The target is a phage tail assembly chaperone from Pseudomonas.

Target sequence: MAKFTIAQDPTFTKKVKIPRIGRDPVEVGFTFKYRTQSEVADLISKWGKRRQEVAEKVGEPELVETVRARLDLEGSELLEIVEAWEFDDELCHASAVALCESVQGLFARISADYFDALKAERLGN

Starting nanobody, numbered sequentially along the chain: QVQLQESGGGLVQAGGSLRLSCTYSGQSLNVPYAGWFRQAPGKERETVATIVLAIGSTQYADAVKGRFTISRDNAKDTVYLEMNSLKPEDTAVYYCASFYNPDDPDKYANWGQGTQVTVSS

Backbone model:
Amino acid sequence: MAKFTIAQDPTFTKKVKIPRIGRDPVEVGFTFKYRTQSEVADLISKWGKRRQEVAEKVGEPELVETVRARLDLEGSELLEIVEAWEFDDELCHASAVALCESVQGLFARISADYFDALKAERLGN
Amino acid sequence: QVQLQESGGGLVQAGGSLRLSCTYSGQSLNVPYAGWFRQAPGKERETVATIVLAIGSTQYADAVKGRFTISRDNAKDTVYLEMNSLKPEDTAVYYCASFYNPDDPDKYANWGQGTQVTVSS
């Protein structure tokens, strides 16, 4: 067995606090995909370009169409960082969209938790 | 649409300091980048500093490195530019922006109205 290797494990787990209407939040386990700094930069650039493309195509958006486009994209982006989760629902695009829709701002919180977890001070803990 | 509001500009003597603030609001897709740009009279608008909002990574124009600091407070939806050791050549209208692609920041960017910074000798 090697003492230490440079390569990190391909995934890591983290509990994510999920708000619930009228009830205490629950902590749900997520298995996230590990990414190097270069891979994070590529991901953020990719997300920016995709979001720009959606903004270009919406034109004169009605509110509902804007919300649907955002949630569809968030679901796709969630699948790019999550490999498994402890929800009973199977992890797929439809369930990822449903999760993002269920709590306003939840994708932003999950993605912030993900990028924070990749920082050196979190990994060393 | 994301709405941006700058504040903190003004008149300052050379060697002085200013802190600009930019607050976002609105209903748009989550934009990954924010930045400060400036335009002096008769010149094209130029990038001053940019930040990747999710991870805090920054870039600076050579002319401002070591003197200016961009930062963000995501809880307040605010981006800052701390400007130190100001020079008369820093005189310009400063704009904040949020944008999707740093290679083409003008496309579908959200811009503030601008705030004047004037540095006297």
């Amino acid at each position: 067995m090697a003492k230490f290797t440079i390569a990190q494990d391909p995934t890591f787990t983290k509990k994510v606090k999920i708000p619930r209407i009228g009830r205490d939040p629950v902590e749900v386990g997520f298995t996230f995909k590990y990414r190097t700094q270069s891979e994070v930069a590529d991901l953020i650039s990719k997300w920016g370009k995709r979001r720009q493309e959606v903004a270009e195509k919406v034109g004169e958006p009605e509110l509902v169409e804007t919300v649907r486009a955002r949630l569809d994209l968030e679901g796709s982006e969630l699948l790019e960082i999550v490999e498994a989760w402890e929800f009973d629902d199977e992890l797929c695009h439809a369930s990822a969209v449903a999760l993002c829709e269920s709590v306003q701002g939840l994708f932003a919180r999950i993605s912030a938790d993900y990028f924070d977890a990749l920082k050196a001070e979190r990994l060393g803990n | 649409q994301v709405q941006l509001q700058e504040s903190g500009g003004g008149l300052v003597q050379a060697g002085g300091s200013l802190r600009l603030s930019c607050t976002y609001s609105g209903q748009s897709l989550n934009v990954p980048y924010a930045g400060w740009f400036r335009q002096a009279p008769g010149k094209e608008r130029e990038t001053v500093a940019t930040i990747v909002l999710a991870i805090g990574s920054t870039q600076y124009a050579d002319a401002v490195k070591g003197r200016f600091t961009i930062s963000r407070d995501n809880a307040k939806d605010t981006v800052y530019l701390e400007m130190n050791s100001l020079k008369p050549e820093d005189t310009a209208v400063y704009y904040c922006a949020s944008f999707y692609n740093p290679d083409d920041p003008d496309k579908y960017a959200n811009w503030g109205q601008g705030t004047q910074v004037t540095v006297s000798s």

All structures here are models, and every statement about binding comes from a computed assessment of the interface, not from measurement.

The first trial is Y33→T in the nanobody's CDR1, where the tyrosine only grazes target I44 and S45. The variant ranks far worse than the baseline, the starting design, and cannot be placed reliably on the target. Such light contact hardly explains the loss, so the ring may be supporting the nanobody's own loops.

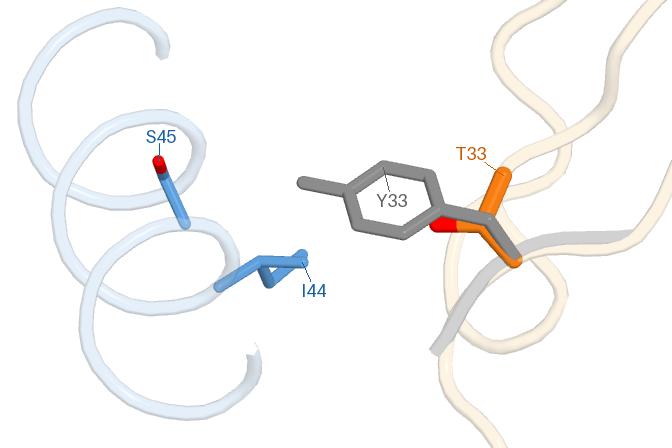
Y33→T laid onto the baseline pose near target I44 and S45, with the old side chain gray, the new one orange and target residues blue. The close-ups each come from a single predicted structure, whose polar contacts are dashed; the text follows the consensus of the predictions, so the two can differ.

Y108→E replaces a CDR3 tyrosine that rests against target Q52 and E56. Computed binding drops sharply, and no convincing docking emerges. A carboxylate beside the target's E56 would plausibly be repelled.

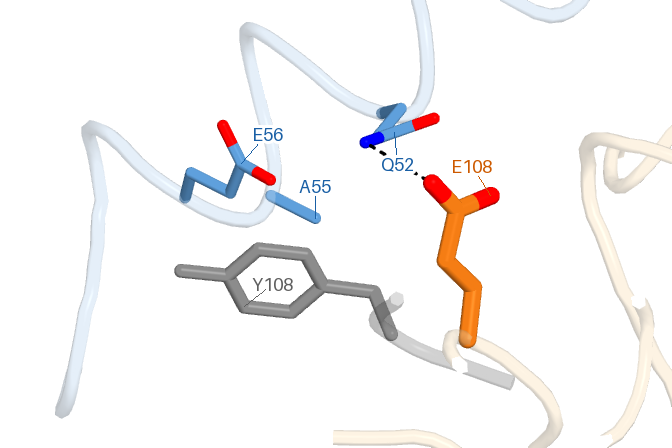
Y108→E with target Q52, A55 and E56.

Next comes Y100→Q, also in CDR3. This tyrosine lies along a target helix, covering G48, R51, Q52 and A55. Predicted binding is greatly reduced, and the complex becomes uncertain. Glycine and alanine leave a shallow patch on a helix, which a flat ring probably covers better than a flexible amide.

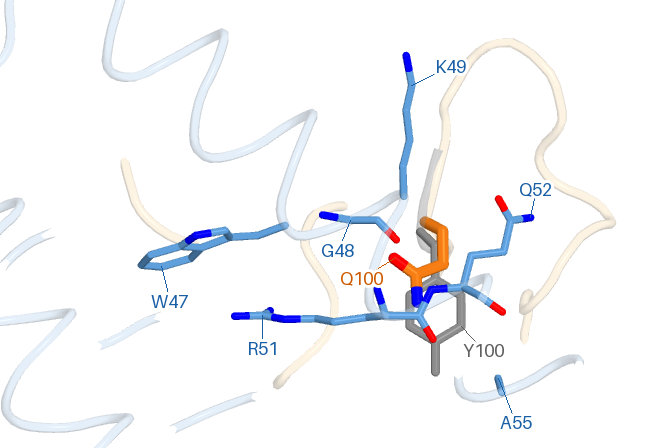
Y100→Q laid onto the baseline pose, with target W47, G48, K49, R51, Q52 and A55.

Y100→W puts a larger aromatic in place of the tyrosine over that same patch. It ranks much worse, with no dependable binding mode. Aromatic character alone is evidently insufficient, and the indole may be too wide for the space.

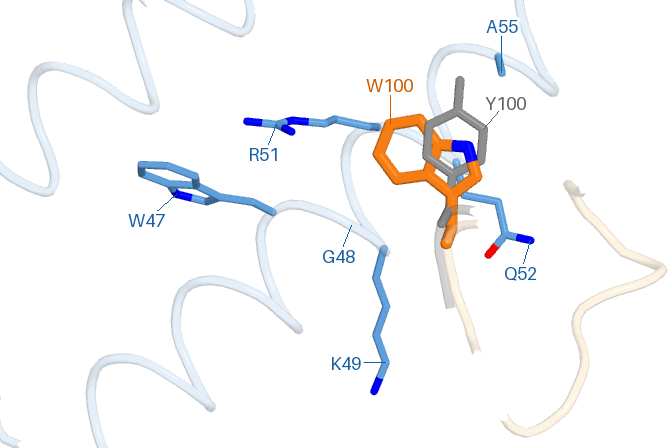
Y100→W laid onto the baseline pose, with target W47, G48, K49, R51, Q52 and A55.

With Y100→R, the ring beside target R51 and Q52 gives way to a long, positively charged side chain. The mutation is expected to reduce affinity severely, and the model settles on no clear arrangement. Besides losing the ring, it would bring a like charge toward the target's R51.

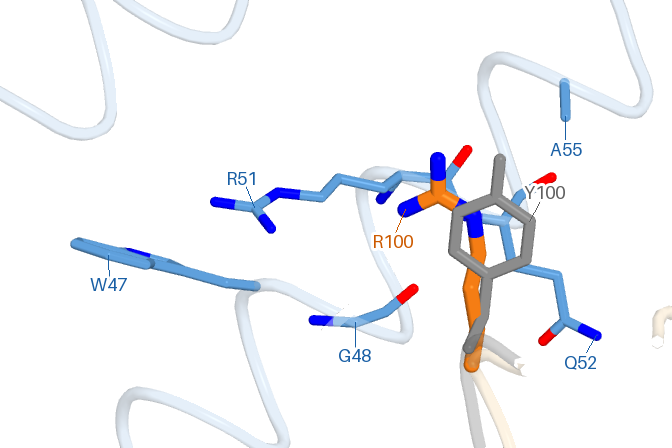
Y100→R laid onto the baseline pose, with target W47, G48, R51, Q52 and A55.

N101→Y changes the neighboring CDR3 residue, an asparagine just within reach of target K49 and Q52. Computed binding falls steeply. There is no trustworthy complex to inspect, but a bulky, rigid ring may not fit against these polar side chains.

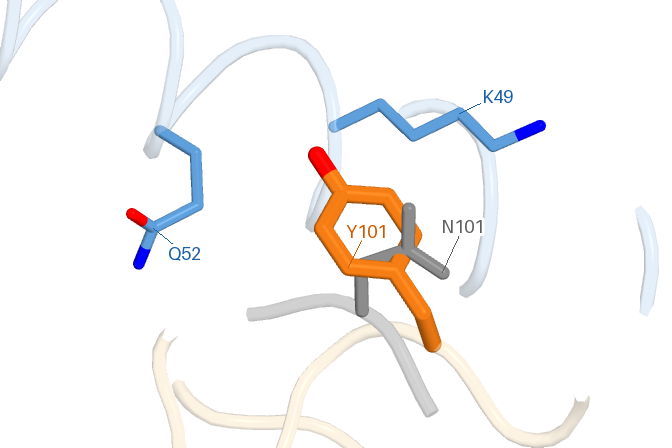
N101→Y with target K49 and Q52.

Y100→H swaps the tyrosine spanning the target helix from G48 to A55 for a smaller, more polar ring. This ranks far below the baseline, and its placement is unresolved. Since glutamine, tryptophan and arginine also fare badly, the site seems to need tyrosine's particular size and shape, and perhaps its hydroxyl.

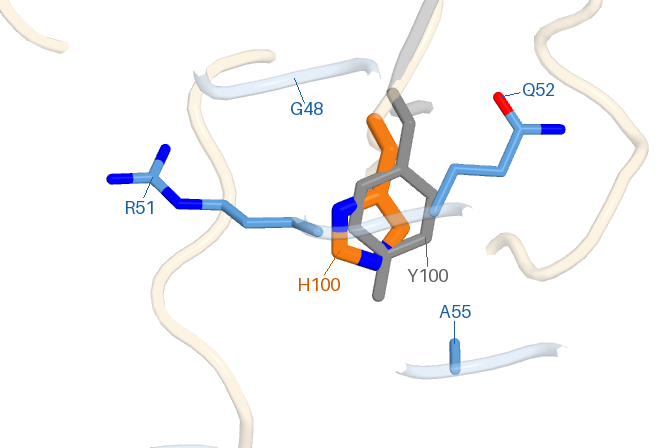
Y100→H with target G48, R51, Q52 and A55.

In Y33→V, the CDR1 tyrosine that skims target I44 and S45 becomes a small hydrophobic residue. Predicted binding is heavily reduced, again without a credible docking. Valine and threonine have similar shapes but different polarity, so the missing ring is the likelier cause in both cases.

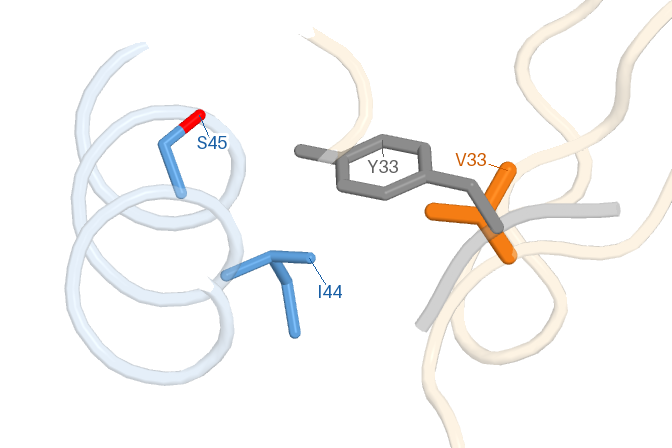
Y33→V with target I44 and S45.

I55→Y moves to CDR2, where the isoleucine nestles among target V40, I44 and F115. The variant ranks much worse and has no well-defined position on the target. This hydrophobic cluster probably cannot accommodate a long ring with a polar tip.

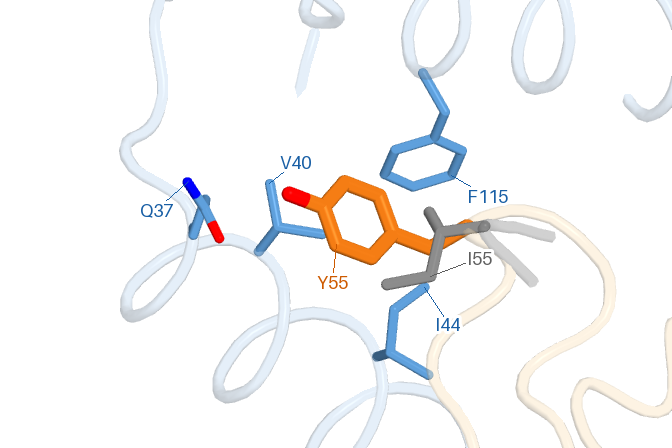
I55→Y with target Q37, V40, I44 and F115.

I55→L replaces the isoleucine against target V40, I44 and F115 with its isomer. Computed binding goes down, though less than with tyrosine, and the docking remains doubtful. Size and hydrophobicity are preserved, which suggests that isoleucine's branching close to the backbone matters to the fit.

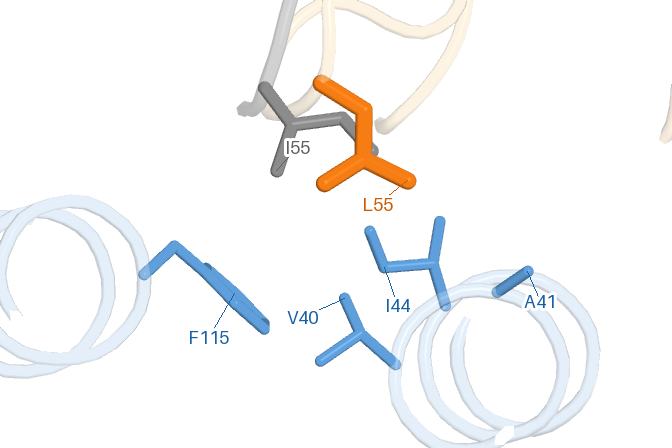
I55→L with target V40, A41, I44 and F115.

Back in CDR1, L29→F alters a leucine that sits against V54, A55 and R70, between two helical stretches of the target. Predicted binding is improved, and this becomes the baseline. The phenylalanine keeps those contacts and also reaches target A69. It probably fills more of the groove formed by these small hydrophobic residues and the aliphatic stem of the arginine.

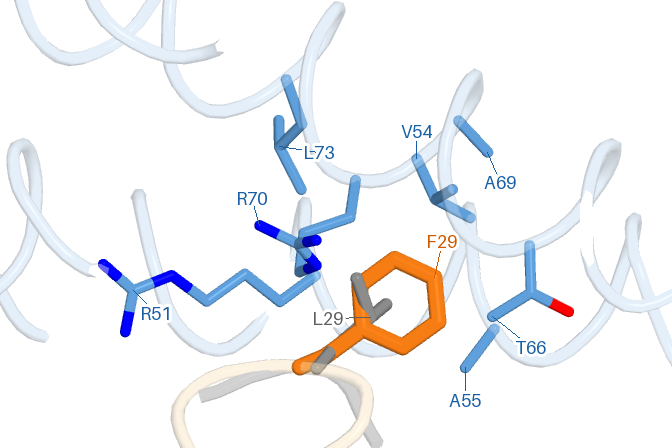
L29→F with target R51, V54, A55, T66, A69, R70 and L73.

S28→L acts next door, on a serine in marginal contact with target T66 and R70. The ranking is essentially unchanged, so the serine stays. Leucine does lean on T66, but this position is probably too peripheral for the extra hydrophobic contact to count.

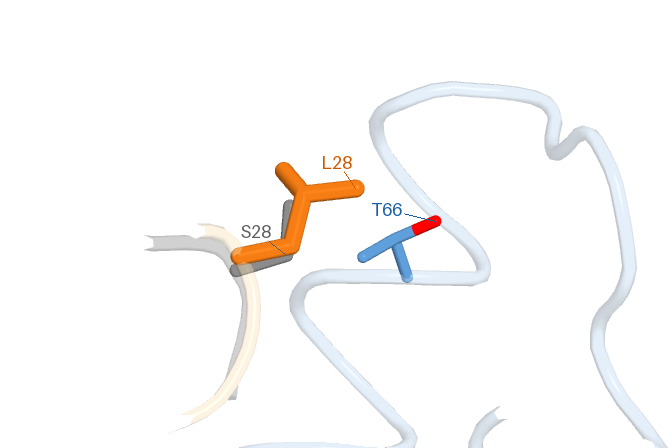
S28→L with target T66.

N30→F replaces a CDR1 asparagine whose backbone hydrogen-bonds to target R51. The mutation is expected to reduce affinity greatly. The new ring lies against target R51 and R70, but the hydrogen bond is no longer seen. The bulk likely pushes the loop or the arginine out of bonding geometry.

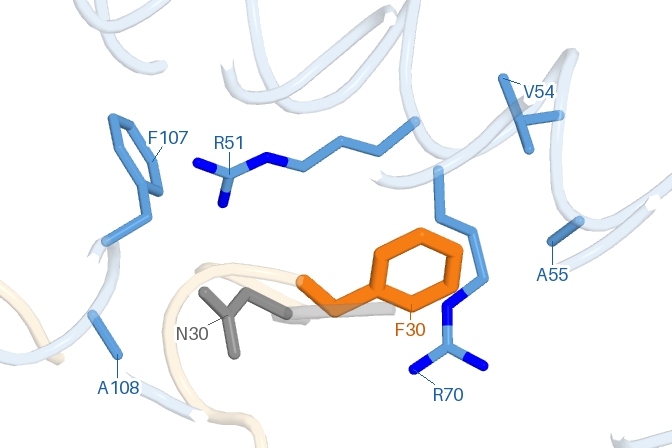
N30→F with target R51, V54, A55, R70, F107 and A108.

N30→S shortens that same asparagine, with its main-chain bond to target R51. Computed binding goes up, and the serine joins F29 in the baseline. The hydrogen bond survives, and the nanobody's F29 now also contacts target L73. A smaller neighbor may let the ring settle deeper into its groove.

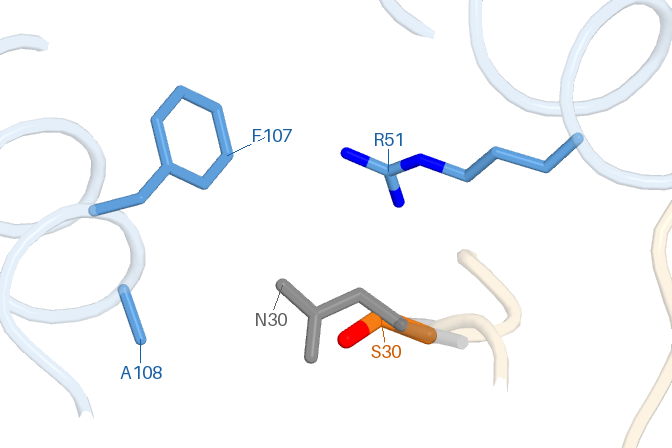
N30→S with target R51, F107 and A108.

N101→Q lengthens the CDR3 asparagine that only brushes target K49 and Q52. This variant ranks better and is carried forward. The glutamine lies against K49 and hydrogen-bonds to Q52, although a hydrogen bond from the nanobody's Y108 to target E56 is lost. One more methylene apparently brings the amide within reach, without the bulk of the tyrosine tried earlier.

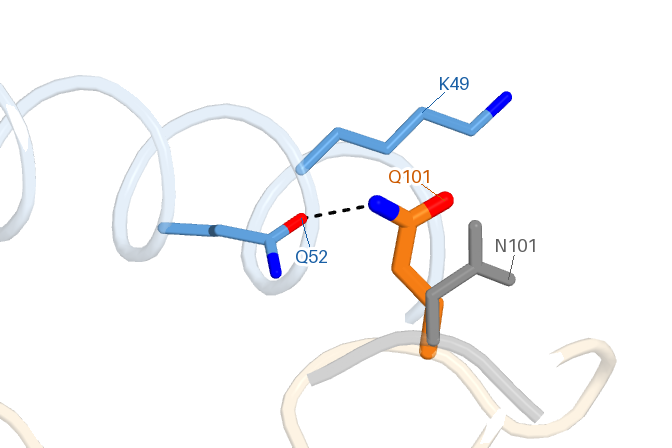
N101→Q with target K49 and Q52.

F29→L restores the original leucine in place of the ring now touching target V54, A55, A69, R70 and L73. Predicted binding is reduced, so phenylalanine stays. Leucine retains most of these partners and picks up R51, but loses A69. Taken with the forward mutation, this suggests that the ring's reach toward A69 is useful in both backgrounds.

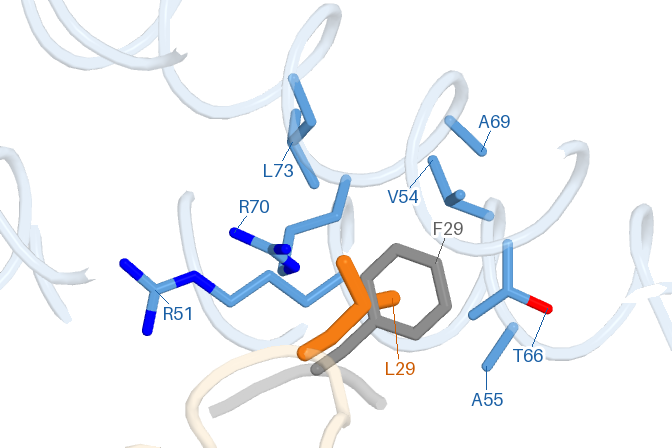
F29→L with target R51, V54, A55, T66, A69, R70 and L73.

P32→L changes a CDR1 proline that sits directly over target G48. The design ranks far worse. Leucine contacts target I44 and W47 instead, and the interface shifts. Nanobody Q27 gains contact with target P61 and a hydrogen bond to the backbone of G59, while nanobody I55 leaves target V40 and Q101 leaves target K49. Even the easing of a like-charge approach between framework R72 and target K119 does not compensate. The compact proline probably both shapes the loop and lets it lie close to the helix.

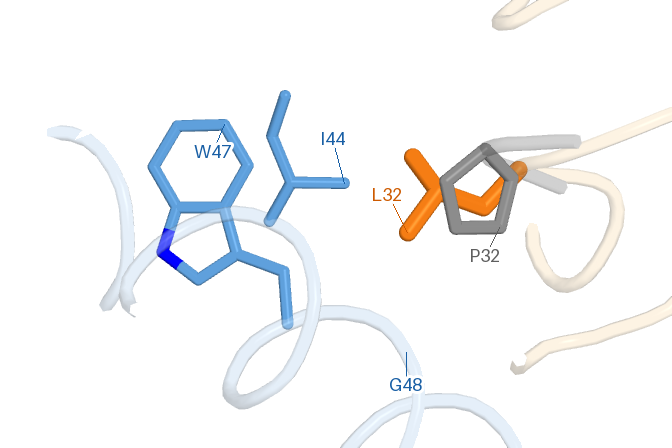
P32→L with target I44, W47 and G48.

Y108→Q replaces the CDR3 tyrosine, which in the current baseline rests only on target Q52. Computed binding is about the same, and the tyrosine is retained. Glutamine makes only faint contact with Q52, so the ring appears dispensable here. That points to charge as the problem with the earlier glutamate, although that trial used a baseline in which Y108 also touched target E56.

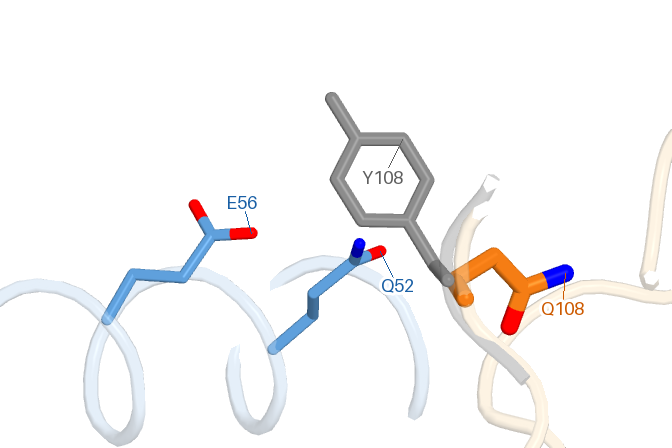
Y108→Q with target Q52 and E56.

The best design overall carries L29→F/N30→S/N101→Q. It ranks far better than the starting nanobody, though its predicted interface is only moderately confident.

Final sequence: QVQLQESGGGLVQAGGSLRLSCTYSGQSFSVPYAGWFRQAPGKERETVATIVLAIGSTQYADAVKGRFTISRDNAKDTVYLEMNSLKPEDTAVYYCASFYQPDDPDKYANWGQGTQVTVSS

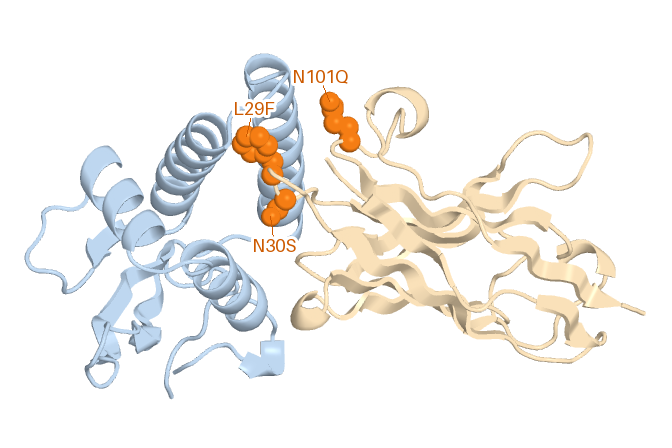
The final complex, with the target pale blue, the nanobody pale orange and the side chains that differ from the start as orange spheres.

For this target, the predictions favor a binder that follows the helix from V40 to A55 and fills the hydrophobic sites along it. In CDR1, they favor phenylalanine at 29 for the groove of target V54, A55, A69, R70 and L73, a small residue at 30 that preserves the backbone bond to target R51, and proline at 32 over target G48. Tyrosine is preferred at 33 despite its light contact. In CDR2, isoleucine at 55 suits target V40, I44 and F115, with the nanobody's V52 and A54, both left untested, contacting the same cluster. In CDR3, the preference is for tyrosine at 100 against target R51 and Q52, and glutamine at 101 to reach target K49 and Q52.

The models argue against extra bulk at binder positions 30, 32 and 55, an aromatic ring at 101, small replacements for Y33, and every substitute tried for Y100. Positions 28 and 108 look more tolerant, but a negative charge at 108, near the target's E56, is best avoided.